# Reading an interface: a minibinder against a DUF4440 protein

The target is a DUF4440 domain-containing protein from Flavobacterium. Its site consists of beta strands and adjoining loops, with a mix of hydrophobic, polar and charged residues.

Target sequence: MRYLKFLFLGFFLMLSFNGNCQDKIVQQILDRLKAQQTCWNNGDLEGYLEFYAPLDSVRMIYSGGVVYGKNNIADFFKKYWPKERMGKLTMTDFVVEPLSKKDAFVSAKFSVEAPNGKNSSGQFSGIMRKINGLWYLYIDHSG

Starting binder, with 63 residues and three helices: ERPFSEESLRRIRELFRRHWARWYPRVRELEAASGGSPEEQRAAEEEFRAGGDPEAFIALLRQ

This is the structural model for those sequences.
Amino acid sequence: MRYLKFLFLGFFLMLSFNGNCQDKIVQQILDRLKAQQTCWNNGDLEGYLEFYAPLDSVRMIYSGGVVYGKNNIADFFKKYWPKERMGKLTMTDFVVEPLSKKDAFVSAKFSVEAPNGKNSSGQFSGIMRKINGLWYLYIDHSG
Amino acid sequence: ERPFSEESLRRIRELFRRHWARWYPRVRELEAASGGSPEEQRAAEEEFRAGGDPEAFIALLRQ
Repeated sequence: MRYLKFLFLGFFLMLSFNGNCQDKIVQQILDRLKAQQTCWNNGDLEGYLEFYAPLDSVRMIYSGGVVYGKNNIADFFKKYWPKERMGKLTMTDFVVEPLSKKDAFVSAKFSVEAPNGKNSSGQFSGIMRKINGLWYLYIDHSG
Repeated sequence: ERPFSEESLRRIRELFRRHWARWYPRVRELEAASGGSPEEQRAAEEEFRAGGDPEAFIALLRQ
């Protein structure tokens, strides 16, 4: 009777610990994405860009093609999204699905209310990657 | 730089397809409300639909 009791307790604790780790990962990723959105809405493009992974293989995928590397992504945003055009970004209906301890799939709906009235909307899909204890945007796909 | 495992790519493919397909009707509603011309709305709709190919997305992740 004592051995069976301890086996159930050990197994039960193991499952609870794993569940808590997944909830923590999801919350960490949501906090990073929301902080990035706040940077955009404050007109802080440099802050927004700091959420992209500091890797040569980071990439932004859009209707015009693929941009590799954080510096090239920064140049893209400086060209097409200067501060006076950034406006208000709203992201809703977040989905975060951990793939491993260091990779997660993310999805959200977005809209940009531009100051010139030229609004845009679509879907973000991406991969977050944990690097040195922080979750970064590694794959950024929008349509 | 760490590539995606084949297991991760398979999982990503399914997640991308699931969530992209789920959003398509709602994106149409938002574009119609934005007040663009019918031609602009059709072009945006076609671009959104074309961007939703999970095989093309996975192919880019393999590079």

All structures and binding effects here are computed, not measured in a laboratory. Each mutant is made from the best design so far, the incumbent. Residues belong to the binder unless marked as the target's.

## 1. Phe16Asn + Phe57Asn + Leu61Tyr

Problem: Do these mutations weaken or strengthen the predicted grip?

Solution: They weaken it greatly. In the starting design, Phe16 rests on target Ser125 and His141, Phe57 on target Ile61, Ile139 and His141, and Leu61 on target Ile139. The mutant cannot be placed reliably, but small polar asparagines probably cover this surface poorly.

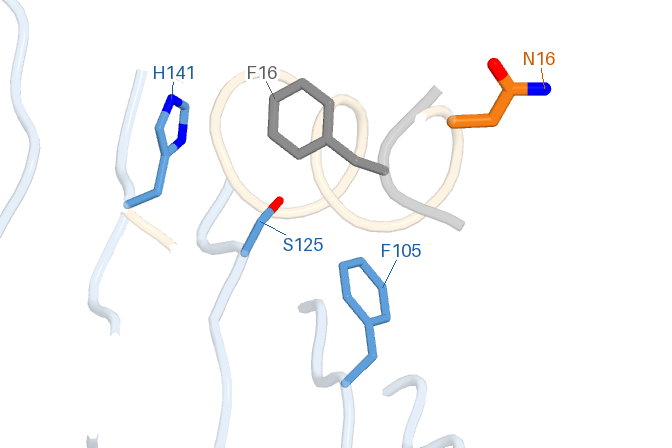
Phe16Asn overlaid on the incumbent's pose near target Phe105, Ser125 and His141, with the old side chain gray, the new orange and target residues blue. Here and below, any dashes link polar atoms that lie close in one sampled model; the description keeps to bonds found in a majority of the models.

## 2. Trp20Arg + Trp23Tyr + Arg26Glu

Problem: Is this mutant likely to be stickier?

Solution: Yes, it is predicted to be stickier and becomes the incumbent. Arg26 sits against the similarly positive target Lys109, whereas Glu26 forms a salt bridge with it, despite nearby target Asp93. Arg20 trades some tryptophan packing for a hydrogen bond to the target Gly143 backbone, and Tyr23 still lies against target Lys109 and Gln123. Charge matching plausibly helps, though no mutation is isolated.

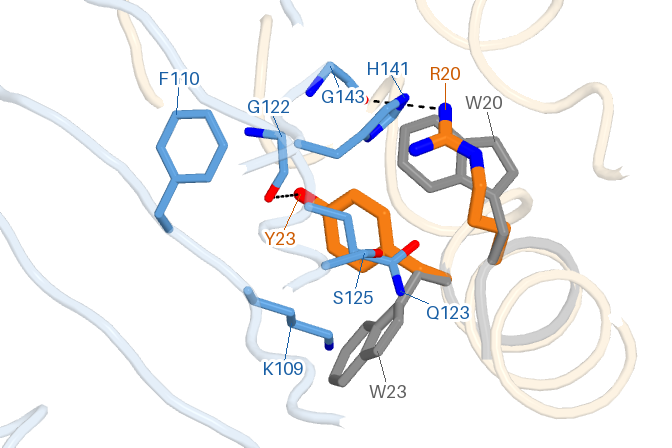
Trp23Tyr and Trp20Arg near target Lys109, Gln123 and Gly143.

## 3. Glu6Ala + Tyr23Trp + Phe57Leu

Problem: Does this mutant improve modelled binding?

Solution: No, it is a large regression. Position 6 has no lasting target contact, and Trp23 keeps tyrosine's partners. Leu57, however, only grazes target Ile61 and His141 and loses Ile139, while binder Gln63 loses its hydrogen bond to target Tyr68. Leucine may be too small here.

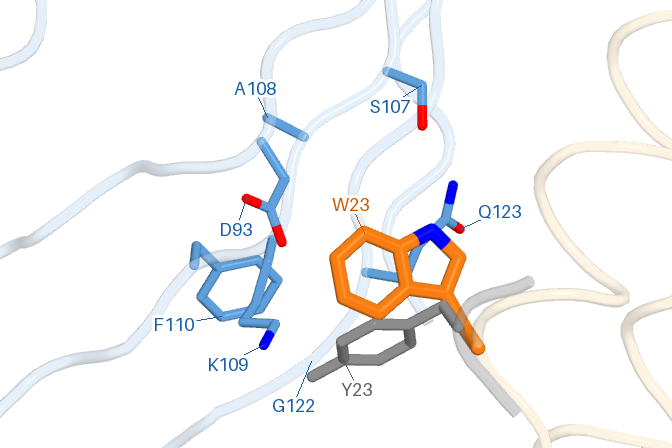
Tyr23Trp near target Asp93, Lys109 and Gln123.

## 4. Arg20Leu + Leu60Trp + Gln63Trp

Problem: Is this a poorer predicted binder than the incumbent?

Solution: Yes, far poorer. Leu20 gives up the hydrogen bond to target Gly143, and Trp63 those to target Arg59 and Tyr68. Trp60 merely repeats leucine's contacts. The added hydrophobic bulk apparently cannot repay the lost bonds.

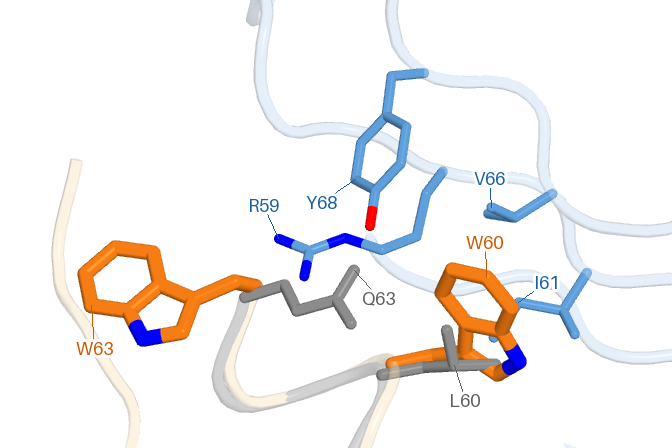
Leu60Trp and Gln63Trp near target Arg59, Ile61, Val66 and Tyr68.

## 5. Leu15Ala + Arg20Phe + Tyr23Arg

Problem: If we make these mutations, do we lose affinity?

Solution: Yes, computed affinity falls sharply. Ala15 still touches target Phe105 but no longer reaches Glu97. Phe20 exchanges a hydrogen bond for packing, and Arg23 lets go of target Lys109 and Gln123. Any of these losses could contribute.

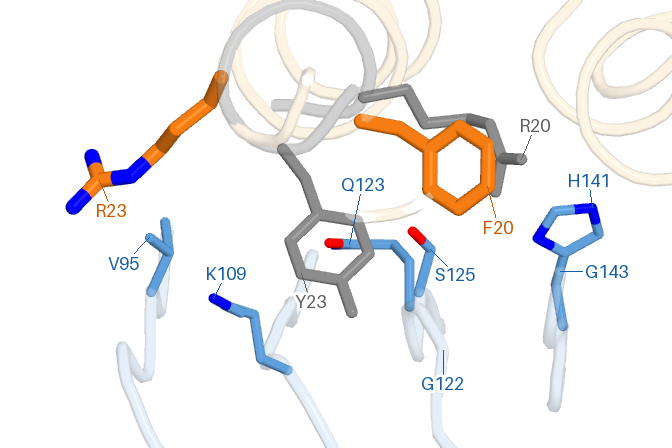
Arg20Phe and Tyr23Arg near target Lys109, Gln123 and Gly143.

## 6. Glu1Asp + Pro25Arg + Gly51Phe

Problem: Is this an upgrade over the incumbent?

Solution: Yes, it is a predicted upgrade, and all three mutations carry forward. Phe51 keeps glycine's backbone hydrogen bond to target His141 and adds a ring against target Ile61, Tyr62, Ser63 and His141 through Gly143. Asp1 swaps bonds to target Asp56 and Ser57 for a salt bridge with target Arg129 and a hydrogen bond to target Tyr138. Either change may explain the gain. Position 25 has no lasting contact, and binder Phe48 slips off target Gly143.

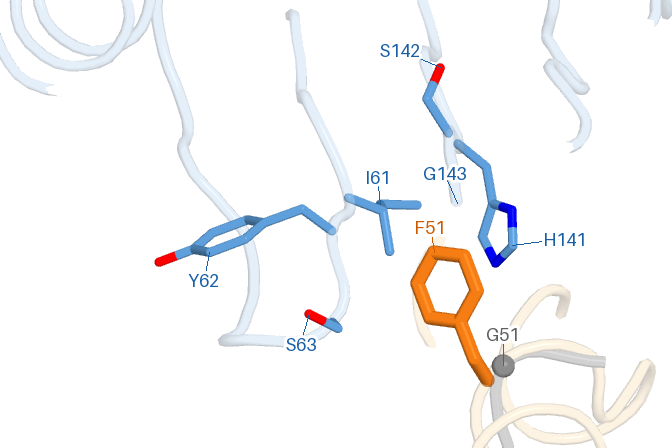
Gly51Phe near target Ile61, Ser63 and His141.

## 7. Ser8His + Glu31Leu + Glu45Leu

Problem: Does this set loosen or tighten the modelled grip?

Solution: It tightens it, giving a new incumbent. His8 settles against target Leu99, which serine only brushes, and binder Leu61 gains a backbone hydrogen bond to target Arg59. Positions 31 and 45 stay off the interface, so contacts cannot explain any part they play.

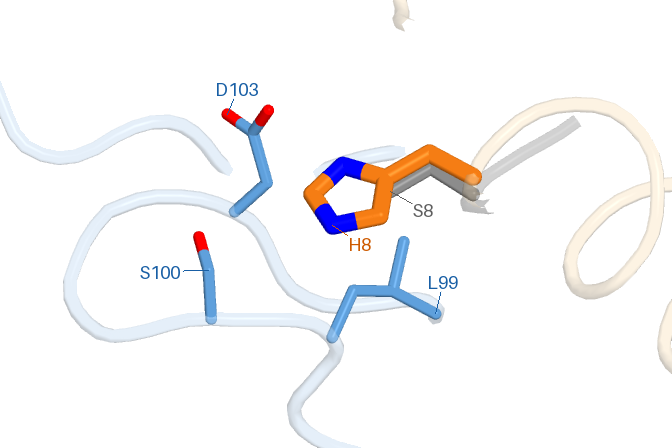
Ser8His near target Leu99, Ser100 and Asp103.

## 8. Arg2Trp + His8Tyr + Arg11Tyr

Problem: Are these mutations likely to make the binder stickier?

Solution: No, it is expected to be far less sticky. In the incumbent, Arg2 forms a salt bridge with target Asp103, His8 touches target Leu99, and Arg11 hydrogen-bonds to the backbone of target Pro98 and Leu99. The aromatic replacements probably disrupt this network, though their placement is uncertain.

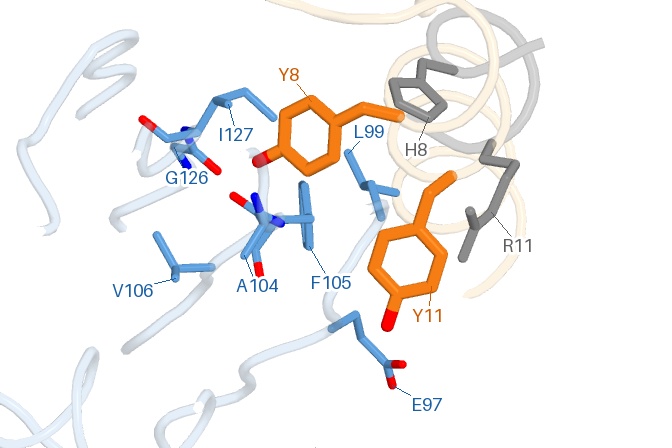
His8Tyr and Arg11Tyr overlaid on the incumbent's pose near target Glu97, Leu99 and Phe105.

## 9. Leu15Ala + Tyr23Arg + Phe51Glu

Problem: Does this mutant represent an improvement in predicted binding?

Solution: No, it is a steep regression, with no trustworthy arrangement on the target. Three packing side chains go at once. Replacing the broadly engaged Phe51 ring with a charge is one plausible cost.

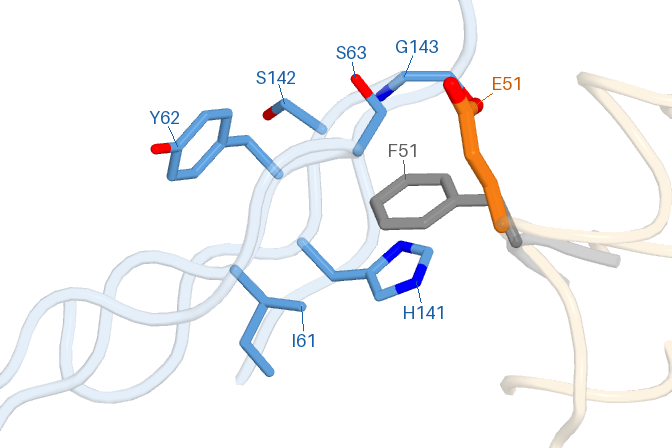
Phe51Glu overlaid on the incumbent's pose near target Ile61, Ser63 and His141.

## 10. Leu15Ala + Arg20Phe + Phe51Asp

Problem: Is this mutant a poorer binder than the incumbent?

Solution: Yes, it is predicted to be much poorer. Asp51 keeps the backbone bond, but its packing shrinks to target Ser63 and Gly143. Ala15 again loses target Glu97, and Phe20 the bond to target Gly143. New bonds from binder Arg18 and His19 to target Glu97 evidently fail to compensate.

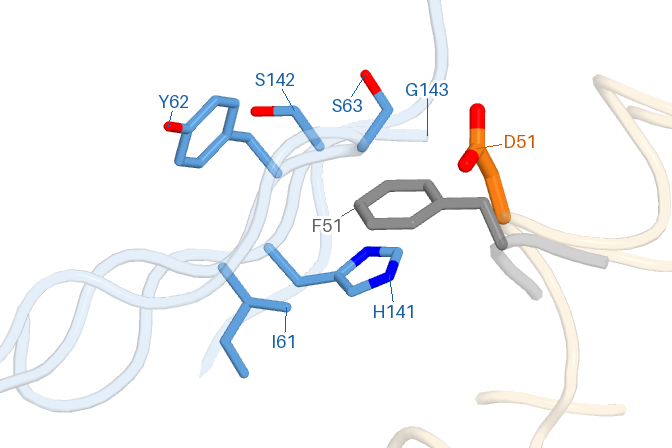
Phe51Asp near target Ser63, His141 and Gly143.

## 11. Arg11Thr + Arg22Val + Phe48Trp

Problem: Do these mutations cost affinity?

Solution: No, computed affinity is roughly kept, and the incumbent stays. Thr11 loses arginine's hydrogen bonds but still touches target Leu99. Val22 gives up only a glancing contact with target Val95. Phe48, back against target Gly143 in the incumbent, becomes a tryptophan that hydrogen-bonds to that residue's backbone, perhaps offsetting the losses.

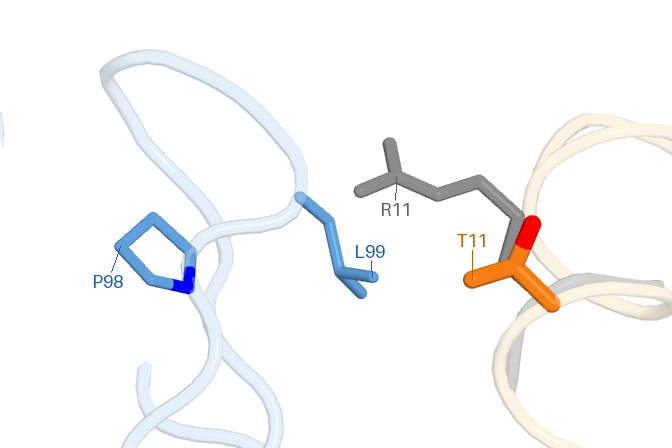
Arg11Thr near target Pro98 and Leu99.

## 12. Asp1Ile + Phe51Pro + Leu60Glu

Problem: Is this set an upgrade for modelled binding?

Solution: No, it is a major downgrade. Ile1 loses all of aspartate's contacts, including the salt bridge to target Arg129, and Pro51 packs against target Ser63 alone. These losses seem to outweigh Glu60's new salt bridge with target Arg59 and hydrogen bond to target Tyr68.

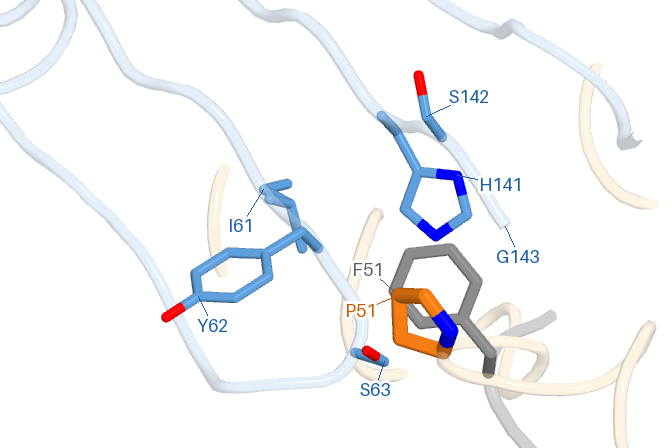
Phe51Pro near target Ile61, Ser63 and His141.

## 13. Leu15Phe + Arg22Trp + Phe48Gly

Problem: Does the predicted grip weaken or strengthen?

Solution: It weakens greatly, and no dependable complex emerges. Phenylalanine may crowd the spot where Leu15 meets target Glu97 and Phe105, while Gly48 removes a contacting ring and could destabilize the second helix. Both explanations are conjecture.

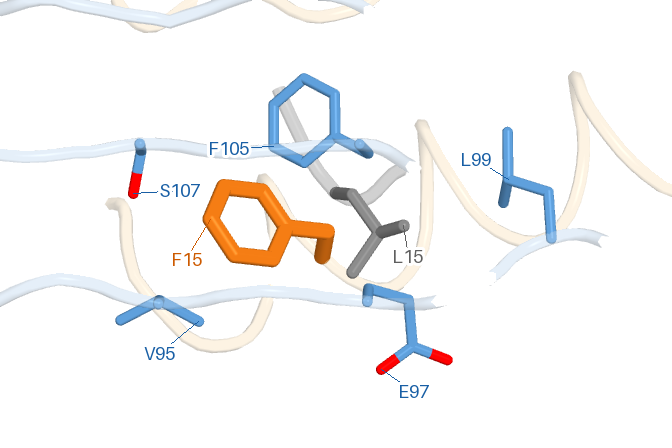
Leu15Phe near target Val95, Glu97 and Phe105.

## 14. His8Glu + Tyr23Arg + Glu40Gln

Problem: Should we expect a stickier binder?

Solution: No, predicted stickiness is about unchanged, so the incumbent remains. Glu8 leaves target Leu99 and sits near the similarly negative target Asp103, while position 40 stays off the interface. This time Arg23 holds target Lys109 and Gln123 and forms a salt bridge with target Asp93. Gains and losses may cancel, and Arg23 need not be the culprit in mutants 5 and 9.

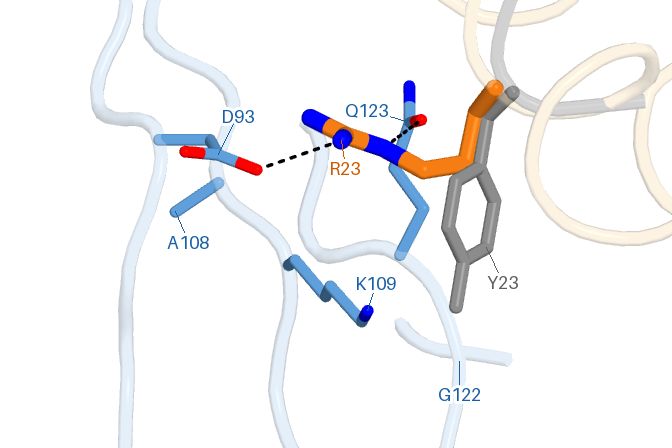
Tyr23Arg near target Asp93, Lys109 and Gln123.

## 15. Ile12Gly + Leu15Ala + Phe51Asp

Problem: Do these mutations improve computed binding?

Solution: No, it regresses badly, and the binder's position is uncertain. The mutations strip hydrophobic bulk from positions facing target Leu99, Ile127, Phe105 and Ile61, probably leaving too little packing.

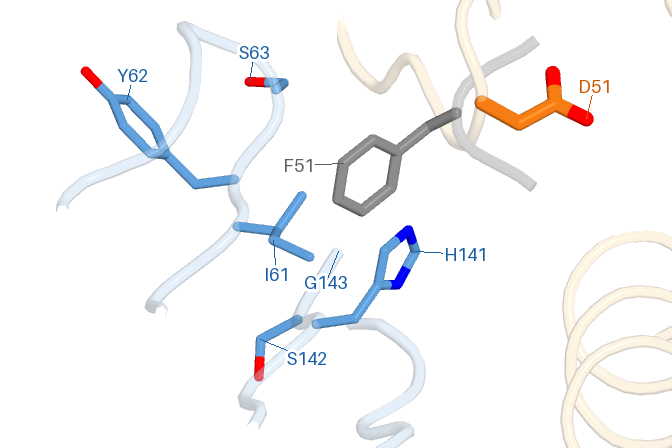
Phe51Asp overlaid on the incumbent's pose near target Ile61, Ser63 and His141.

## 16. Tyr23Asn + Glu26Arg + Phe51Glu

Problem: Is this a poorer modelled binder than the incumbent?

Solution: Yes, by a wide margin. Asn23 still engages target Lys109 and Gln123, but Arg26 replaces the salt bridge to that lysine with a pairing of positive charges. Glu51 packs only against target Ser63 and Gly143. Repulsion and lost packing may both contribute.

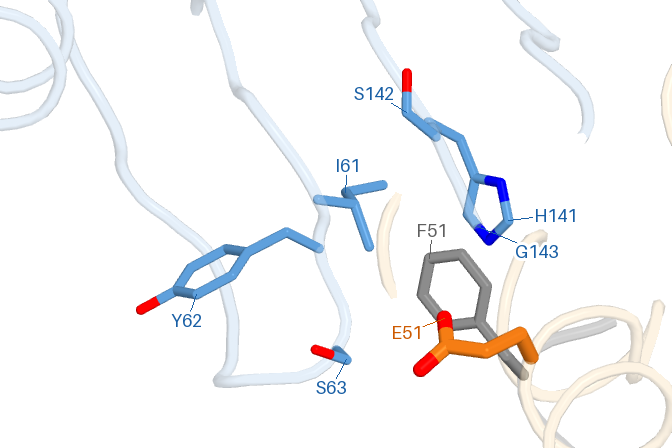
Phe51Glu near target Ser63, His141 and Gly143.

## What this target wants

The best design is mutant 7, predicted to bind far better than the start. It carries Glu1Asp + Ser8His + Trp20Arg + Trp23Tyr + Pro25Arg + Arg26Glu + Glu31Leu + Glu45Leu + Gly51Phe.

Final sequence: DRPFSEEHLRRIRELFRRHRARYYREVRELLAASGGSPEEQRAALEEFRAFGDPEAFIALLRQ

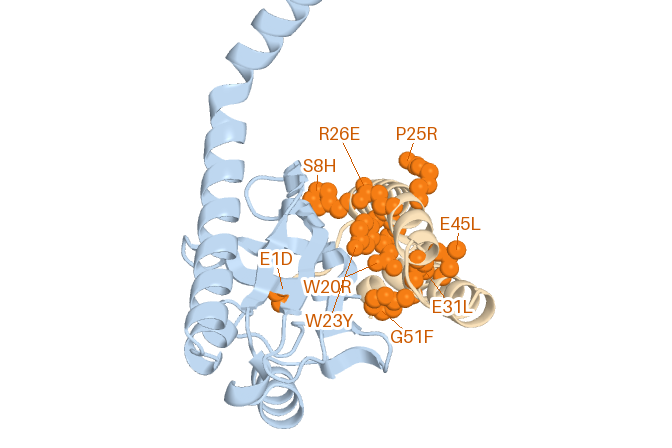
The final complex, with the target pale blue, the binder pale orange and side chains that differ from the start as orange spheres.

Because the mutations come in groups, lessons about single positions are inferences. The predictions favor a hydrophobic center: Ile12 and a medium-sized Leu15 over target Leu99, Ile127 and Phe105, with aromatic rings at binder positions 16, 51 and 57 around target His141.

Around that center, they favor matched polar partners: Asp1 with target Arg129, Arg2 with target Asp103, Arg20 with the target Gly143 backbone, Glu26 with target Lys109, and Gln63 with target Tyr68. Binder positions 8, 11, 23 and 48 tolerate some alternatives in the right combination.

The predictions argue against shrinking positions 15 or 57, putting an acid or proline at 51, facing target Lys109 with a positive charge at 26, and trading polar bonds at the rim for hydrophobic bulk.